# Nanobody design against the copper-binding protein CusF

The starting design, a 114-residue nanobody, sat across the β-strands of an alphaproteobacterial CusF, mainly using CDR2 and CDR3. All structures and binding effects here came from computation rather than measurement.

Target: MKKILPAILLAIATAGASQPAFAHGATQPKHGGIVSMSGETLFELVNAPTGIQLFVVDDDEPVVATAMTAKLSLDAGGKTQNIMLKPAAGNRFDGPVLKLKPGAKLGVLVIDKTSQAHLGTTFIIK

Starting design: QVQLVESGGGLVQAGGSLRLSCAASGSISSFILTGWYRQAPGKQRELVAAIFNTGVKIYADSVKGRFTLSRDNAKNTVYLQMNSLKPEDTAVYYCNVYRYSDYWGQGTQVTVSS

Structure prediction before any mutation:
Amino acid sequence: MKKILPAILLAIATAGASQPAFAHGATQPKHGGIVSMSGETLFELVNAPTGIQLFVVDDDEPVVATAMTAKLSLDAGGKTQNIMLKPAAGNRFDGPVLKLKPGAKLGVLVIDKTSQAHLGTTFIIK
Amino acid sequence: QVQLVESGGGLVQAGGSLRLSCAASGSISSFILTGWYRQAPGKQRELVAAIFNTGVKIYADSVKGRFTLSRDNAKNTVYLQMNSLKPEDTAVYYCNVYRYSDYWGQGTQVTVSS
Repeated sequence: MKKILPAILLAIATAGASQPAFAHGATQPKHGGIVSMSGETLFELVNAPTGIQLFVVDDDEPVVATAMTAKLSLDAGGKTQNIMLKPAAGNRFDGPVLKLKPGAKLGVLVIDKTSQAHLGTTFIIK
Repeated sequence: QVQLVESGGGLVQAGGSLRLSCAASGSISSFILTGWYRQAPGKQRELVAAIFNTGVKIYADSVKGRFTLSRDNAKNTVYLQMNSLKPEDTAVYYCNVYRYSDYWGQGTQVTVSS
């Protein structure tokens, strides 16, 4: 029987204040999108009015988008749509305007053209 | 740790067919991506075909219409059916699975003679 009580209960609830939850490991979006971590790789997906944007950071280092290929797989309502993203400035990849309904599943595949290493994740749209 | 064992390579005449198999020691349905790469002498390793856990397949342009990727989740096996083989398909073919990091097989040689 454990006699040690976890003494770390700091719940601060203040009326009229909502604070975002902090997750150690820094998964907060940099571009206002949704974030997914896959191992050491952070993916941020932004569904902008001008089109989908994907930002990729590997081991805390932004990738060079022009050195990579990037594809999205969208599975919504039992239909699958494959989308090649175009490399843009820095670590950004650009795609078309997508209607992302809640529950849609996206697969992300990024391949380094030189090493053929994979970077990938999946997203589930809320 | 994941172990991958490729089989089905060999020597074949141009226009012929081979079927490659890759057996995984773990459940292949748990990986984000499963597929085949190849490396010809003096060239970089290139994607041949891959499948997402969503079921979506990707093929290199040079093999579309000739190669077919499939998987059998019950057997933890992915297959590459290679038809209408050409000498430029000669390479070592590697099985790959990805979840957070890449796992590679040892490779199987495919040689297409004219």

Numbering is sequential along each chain, not by an antibody scheme. In CDR2, F52 lay against target G107, V108 and L109, T54 hydrogen-bonded to target S73, V56 met target S73 and N82, and I58 met target K71. Binder residues L33, Y37, Y98 and D102 surrounded target H118, while binder Y100 reached target S38 and G39.

1. I58→R/Y98→Q versus the starting design: a large predicted binding advantage to the start. The variant had no reliable pose to replace the contacts of I58 with target K71 and Y98 with target H118 through G120. Losing two hydrophobic surfaces may have been responsible.

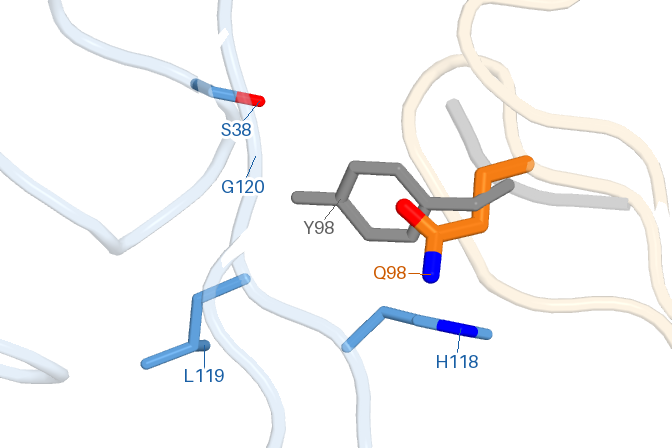
Y98→Q overlaid on the earlier pose near target H118–G120, with the old side chain gray, the new orange and the target blue. Each close-up shows one of several predicted models, with close polar atoms joined by dashes; the text counts only contacts that most of the models share.

2. The model suggested that I58→L/Y98→L enhanced recognition of CusF, and this became the parent sequence. L58 kept target K71 and added N82. L98 retained target H118 and G120 but gave up L119 and the hydrogen bond to the G120 backbone, which was apparently dispensable.

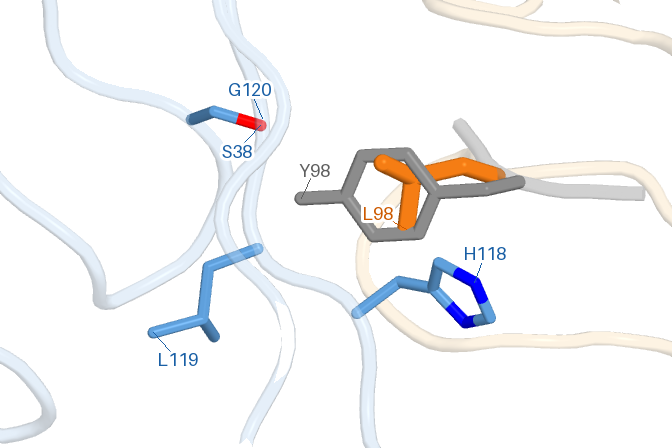
Y98→L beside target S38, H118, L119 and G120.

3. All told, the T54→I/K57→I variant was predicted to bind more strongly and was carried forward. T54, by now against target K105 and T122, lost a backbone hydrogen bond on becoming isoleucine but kept both neighbors, whose side-chain carbons may suit a nonpolar partner. Position 57 only grazed target T80 and N82 either way.

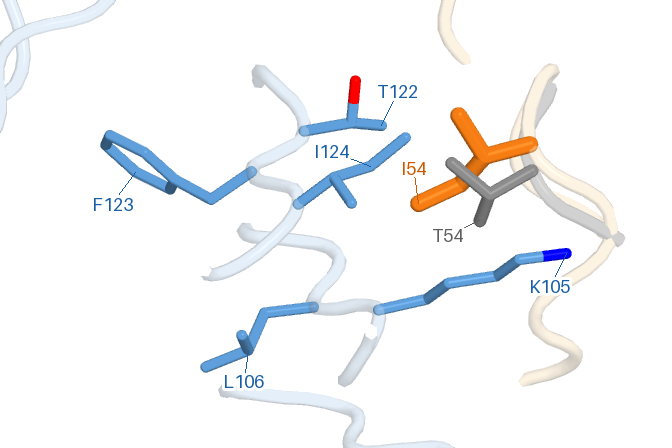
T54→I beside target K105, T122 and I124.

4. L58→I/L98→Y was evaluated, and its computed binding was weaker than the parent sequence's. This reversal dropped target N82 at position 58, while tyrosine spread across target H118, L119 and G120. The leucine pair was again preferred despite tyrosine's broader contact.

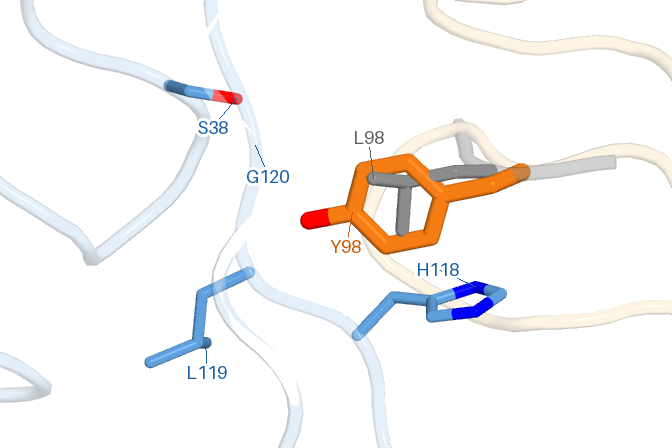
L98→Y beside target S38, H118, L119 and G120.

5. I54→M/L58→F versus the parent sequence: a large advantage to the parent in modelled binding. M54 added target L106 to K105 and T122, and F58 kept target K71 and N82. These contacts did not explain the loss.

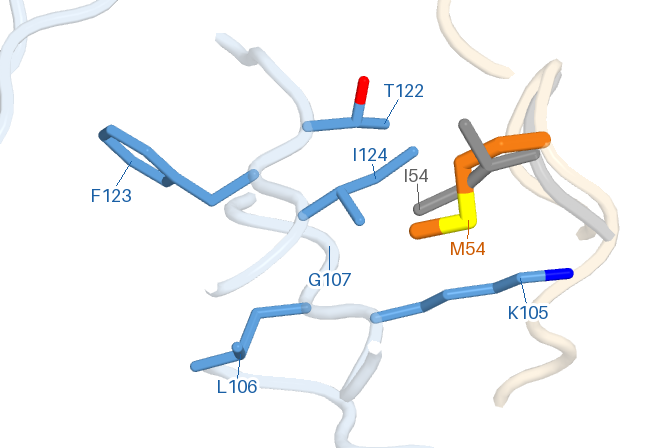
I54→M beside target K105, L106 and T122.

6. The model suggested that L33→Q/I54→Y severely hindered recognition. L33, in CDR1, had touched target L109, and I54 target K105 and T122, but the variant could not be placed with confidence. A polar amide beside leucine or an oversized ring at 54 could have been the cause.

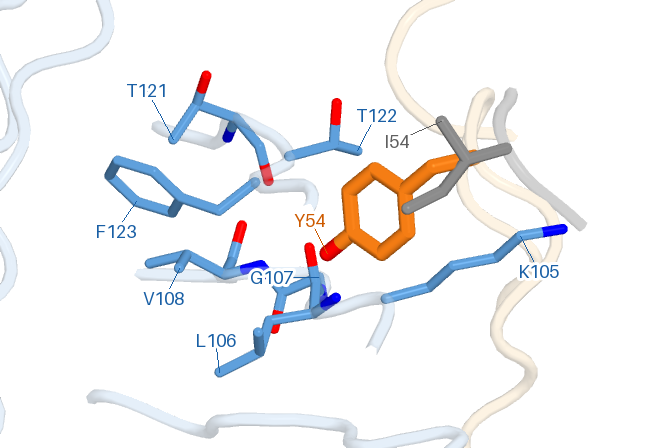
I54→Y overlaid on the earlier pose near target K105, G107 and T122.

7. Overall, the R99→G/D102→L variant was expected to bind more strongly and became the parent sequence. Glycine gave up only a glancing contact with target S38. L102 stayed against target H118 without aspartate's hydrogen bonds, suggesting that nonpolar contact with the ring sufficed. Binder Y100 and W104 lost target G39 and H118, respectively, but I57 gained a backbone hydrogen bond to target S73, and L58 reached target S73 and L109.

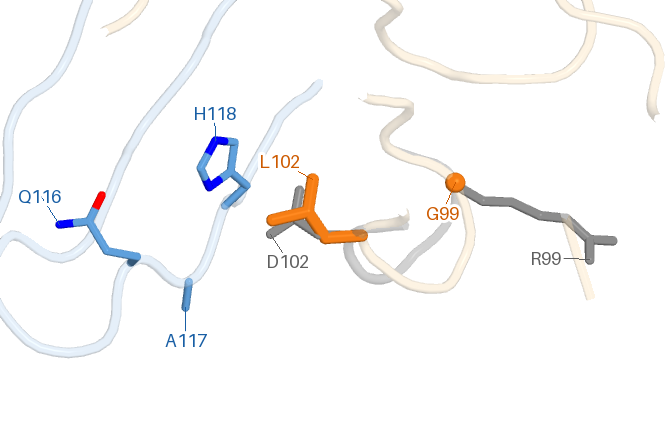
R99→G/D102→L with target Q116, A117 and H118.

8. F52→L/Y59→D was evaluated, and predicted binding fell far below the parent sequence's, with no dependable pose. F52 had covered target G107, V108 and T122, and the Y59 backbone had hydrogen-bonded to target N82. Glycine leaves a flat patch on a strand, which may favor an aromatic ring, though neither mutation was isolated.

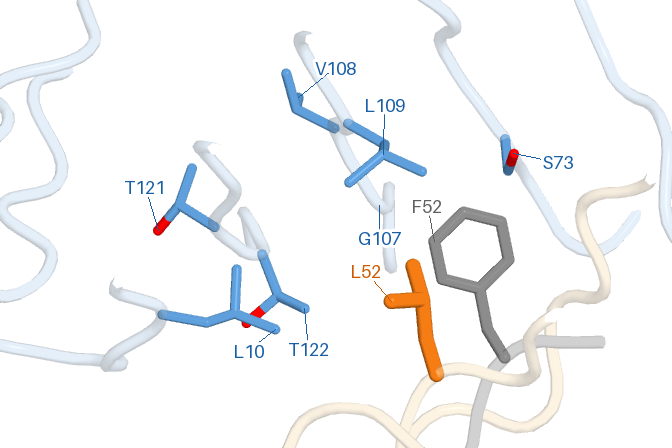
F52→L beside target G107, V108, L109 and T122.

9. L102→Y versus the parent sequence: the predicted advantage went to the parent. Both side chains rested on target H118, so the contacts offered no clear reason, although leucine's smaller size may have fitted better.

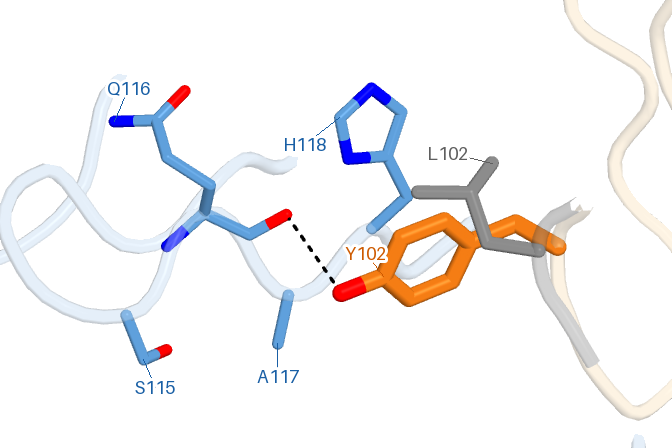
L102→Y beside target Q116, A117 and H118.

10. The model indicated that F52→L/I54→L greatly impaired recognition. The parent's residues had together covered target K105, G107, V108, T122 and I124, whereas the variant found no convincing placement. Both replacements were hydrophobic, so shape probably mattered too.

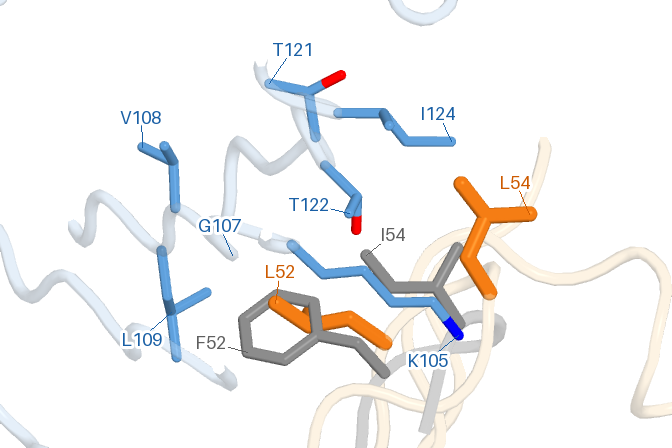
F52→L/I54→L beside target K105, G107, V108, T122 and I124.

11. All told, the V56→I/L58→E variant was computed to bind far more weakly. I56 exchanged target D75 for L74, T80 and L106, and the I57 backbone bond moved from target S73 to T80. E58 formed a salt bridge with target K71 and a hydrogen bond to S73 but left L109. Those bonds may not have repaid the cost of partly burying a charge.

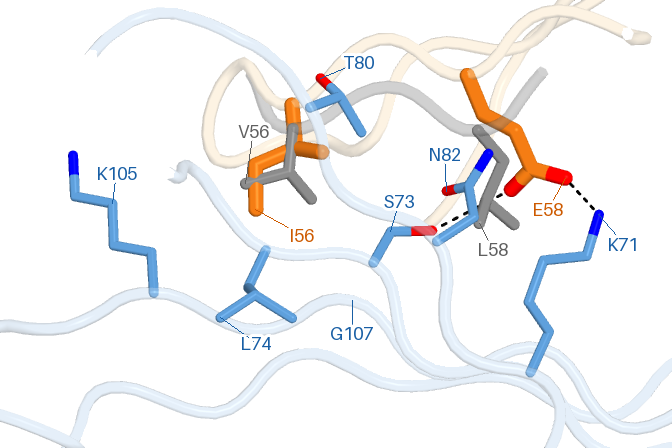
V56→I/L58→E beside target K71, S73, T80 and N82.

12. L58→F was evaluated alone and was predicted to bind more weakly than the parent sequence. The ring kept target K71 and N82 but lost S73 and L109, and binder I57 lost its backbone bond to target S73. The extra bulk probably disturbed the seating of CDR2.

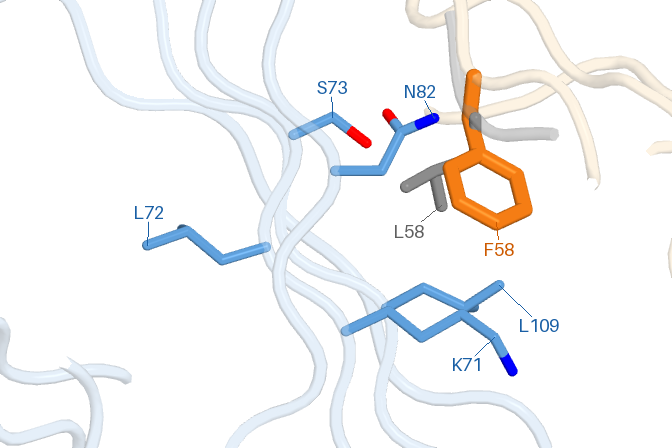
L58→F beside target K71, S73, N82 and L109.

13. L33→M/I54→L versus the parent sequence: modelled binding favored the parent. M33 preserved the contact with target L109, while L54 kept target T122 and I124 but lost K105. Isoleucine's branching may have spanned that patch better, though methionine could also have contributed.

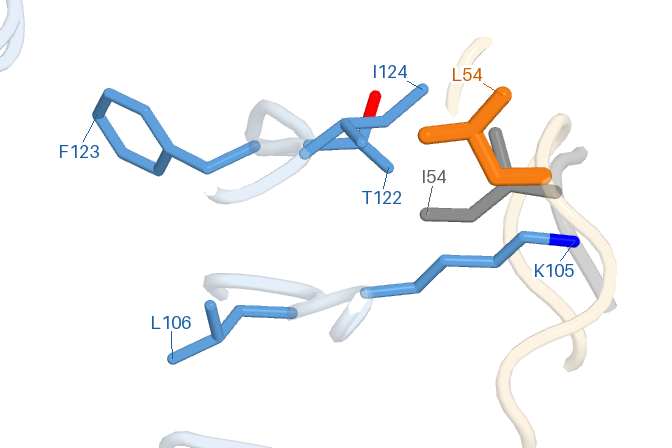
I54→L beside target K105, T122 and I124.

14. The model suggested that V56→N/L102→Q left recognition about the same, and the parent sequence was retained. In place of nonpolar contacts alone, N56 hydrogen-bonded to target S73 and the K105 backbone, and Q102 to target H118 and the Q116 backbone. Binder I57 and Y59 lost their backbone bonds, perhaps cancelling those gains.

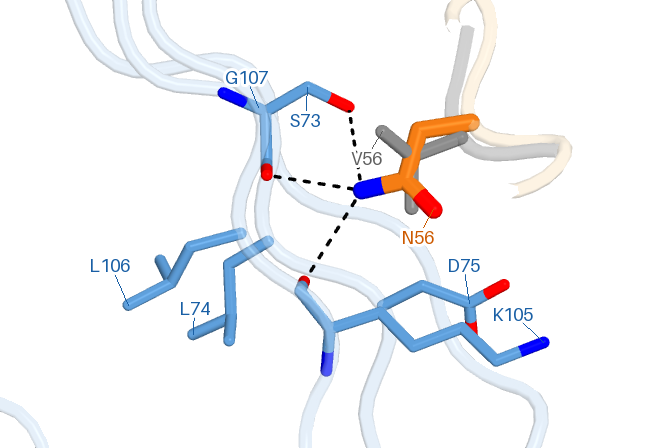
V56→N beside target S73, D75 and K105.

15. Overall, the F52→L/L102→T variant was expected to bind far more weakly. It removed the ring over target G107, shortened the side chain against target H118, and yielded no trustworthy pose. F52→L had now done this with three different partners, implicating the loss of phenylalanine without isolating it.

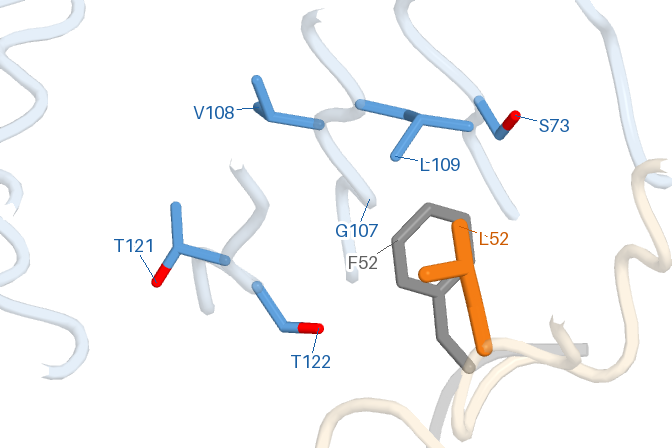
F52→L beside target S73, G107, V108 and T122.

16. L98→T/L102→N was evaluated, and computed binding was far weaker than the parent sequence's. Both positions still touched target H118, and N102 hydrogen-bonded to its backbone, but binder Y59 lost its bond to target N82. Two smaller polar residues probably covered the histidine less effectively than two leucines.

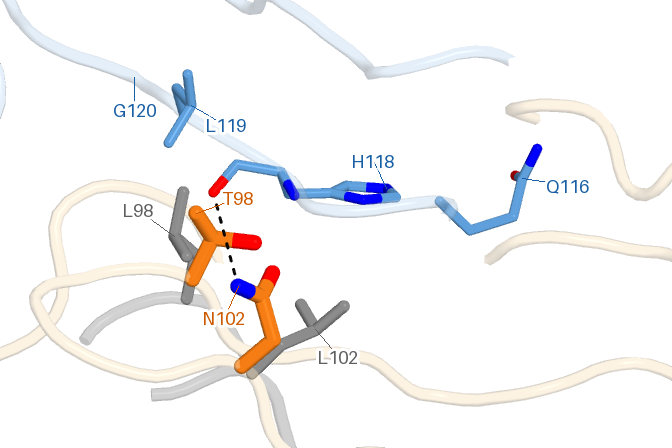
L98→T/L102→N beside target Q116, H118, L119 and G120.

17. L33→V versus the parent sequence: the predicted advantage went to the variant, which was carried forward. Valine only brushed target L109, where leucine had packed, but framework L47 now reached that residue. Binder N96 gained a hydrogen bond to target H118, and L98 added target L119. The shorter side chain may have let its neighbors settle closer.

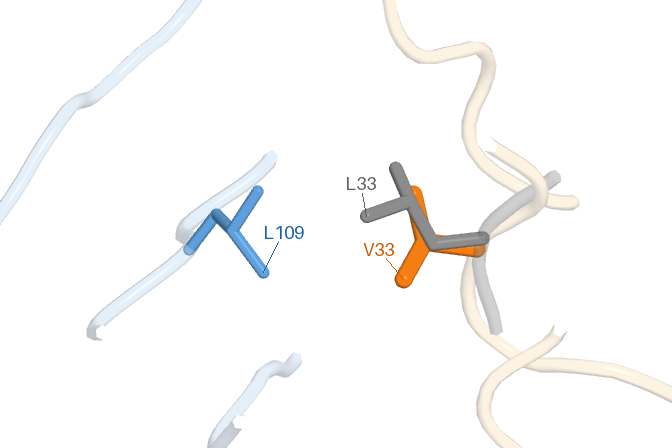
L33→V beside target L109.

18. The model suggested that L58→R sharply hindered recognition. The binder adopted a different pose, with arginine hydrogen-bonding to target S36 and the M37 backbone instead of occupying leucine's site among target K71, S73, N82 and L109. A long cation probably fitted poorly between a lysine and a leucine.

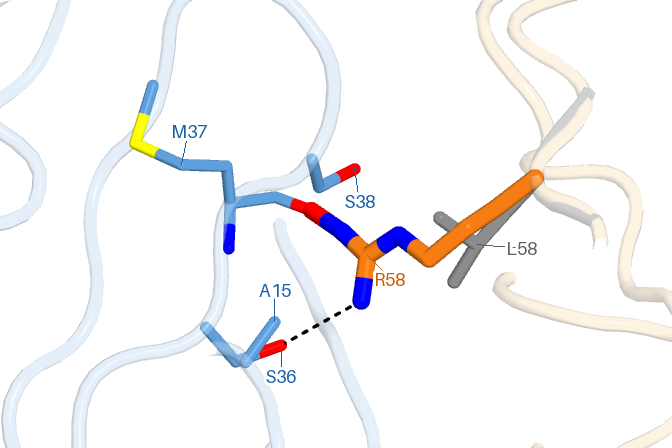
L58→R near target S36, M37 and S38, with the earlier binder overlaid on the variant's pose.

19. All told, the V56→I/L98→M variant was predicted to bind far more weakly. I56 traded target D75 for L74 and L106, and M98 added target G120. However, binder I57 and L58 lost their hold on target S73, and Y37 lost target I111. As in variant 11, a larger residue at 56 may have displaced CDR2.

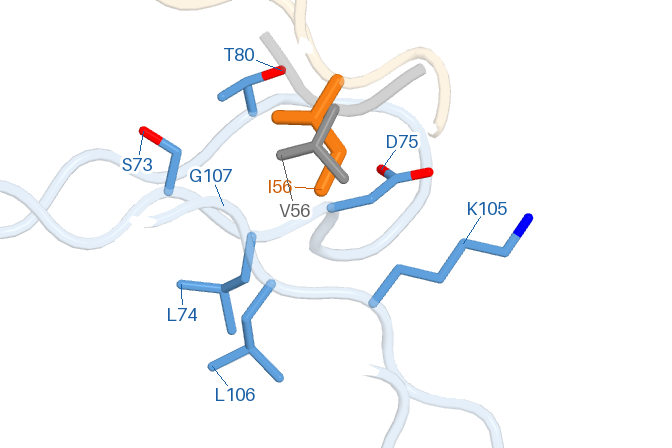
V56→I beside target S73, L74, D75, K105 and L106.

The best design was variant 17, carrying L33→V/T54→I/K57→I/I58→L/Y98→L/R99→G/D102→L. It was predicted to bind far better than the start, with a confidently modelled interface.

Final design: QVQLVESGGGLVQAGGSLRLSCAASGSISSFIVTGWYRQAPGKQRELVAAIFNIGVILYADSVKGRFTLSRDNAKNTVYLQMNSLKPEDTAVYYCNVLGYSLYWGQGTQVTVSS

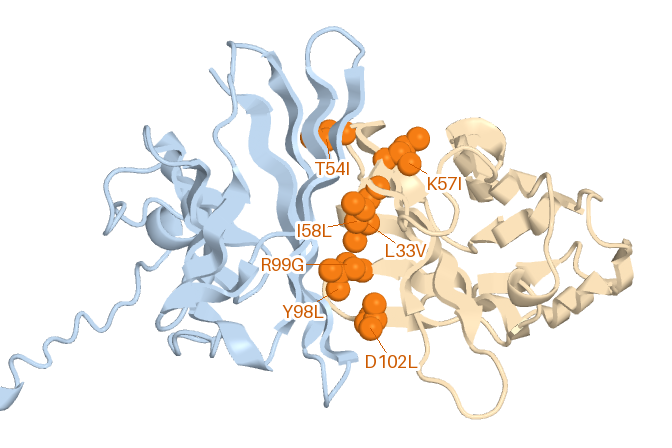
The final complex, with CusF pale blue, the nanobody pale orange and side chains that differ from the start as orange spheres.

The predictions favored closely fitted hydrophobic side chains on two patches of CusF. In CDR2, that meant F52 over target G107 and V108, I54 against target K105, T122 and I124, a compact V56, and L58 between target K71 and L109, with backbone hydrogen bonds from I57 and Y59 to target S73 and N82. Around target H118, they favored L98 and L102, supported by W104 and by hydrogen bonds from Y37 and N96. Valine was preferred to leucine at binder position 33.

The predictions argued against arginine or phenylalanine at binder position 58 and tyrosine at 102. On evidence from paired mutations only, they also disfavored leucine at 52, replacing I54, isoleucine at 56, and small polar residues at both 98 and 102. Amides at 56 and 102 were tolerated together, but no variant that lost a CDR2 backbone bond to target S73 or N82 improved predicted binding, whatever contacts it gained.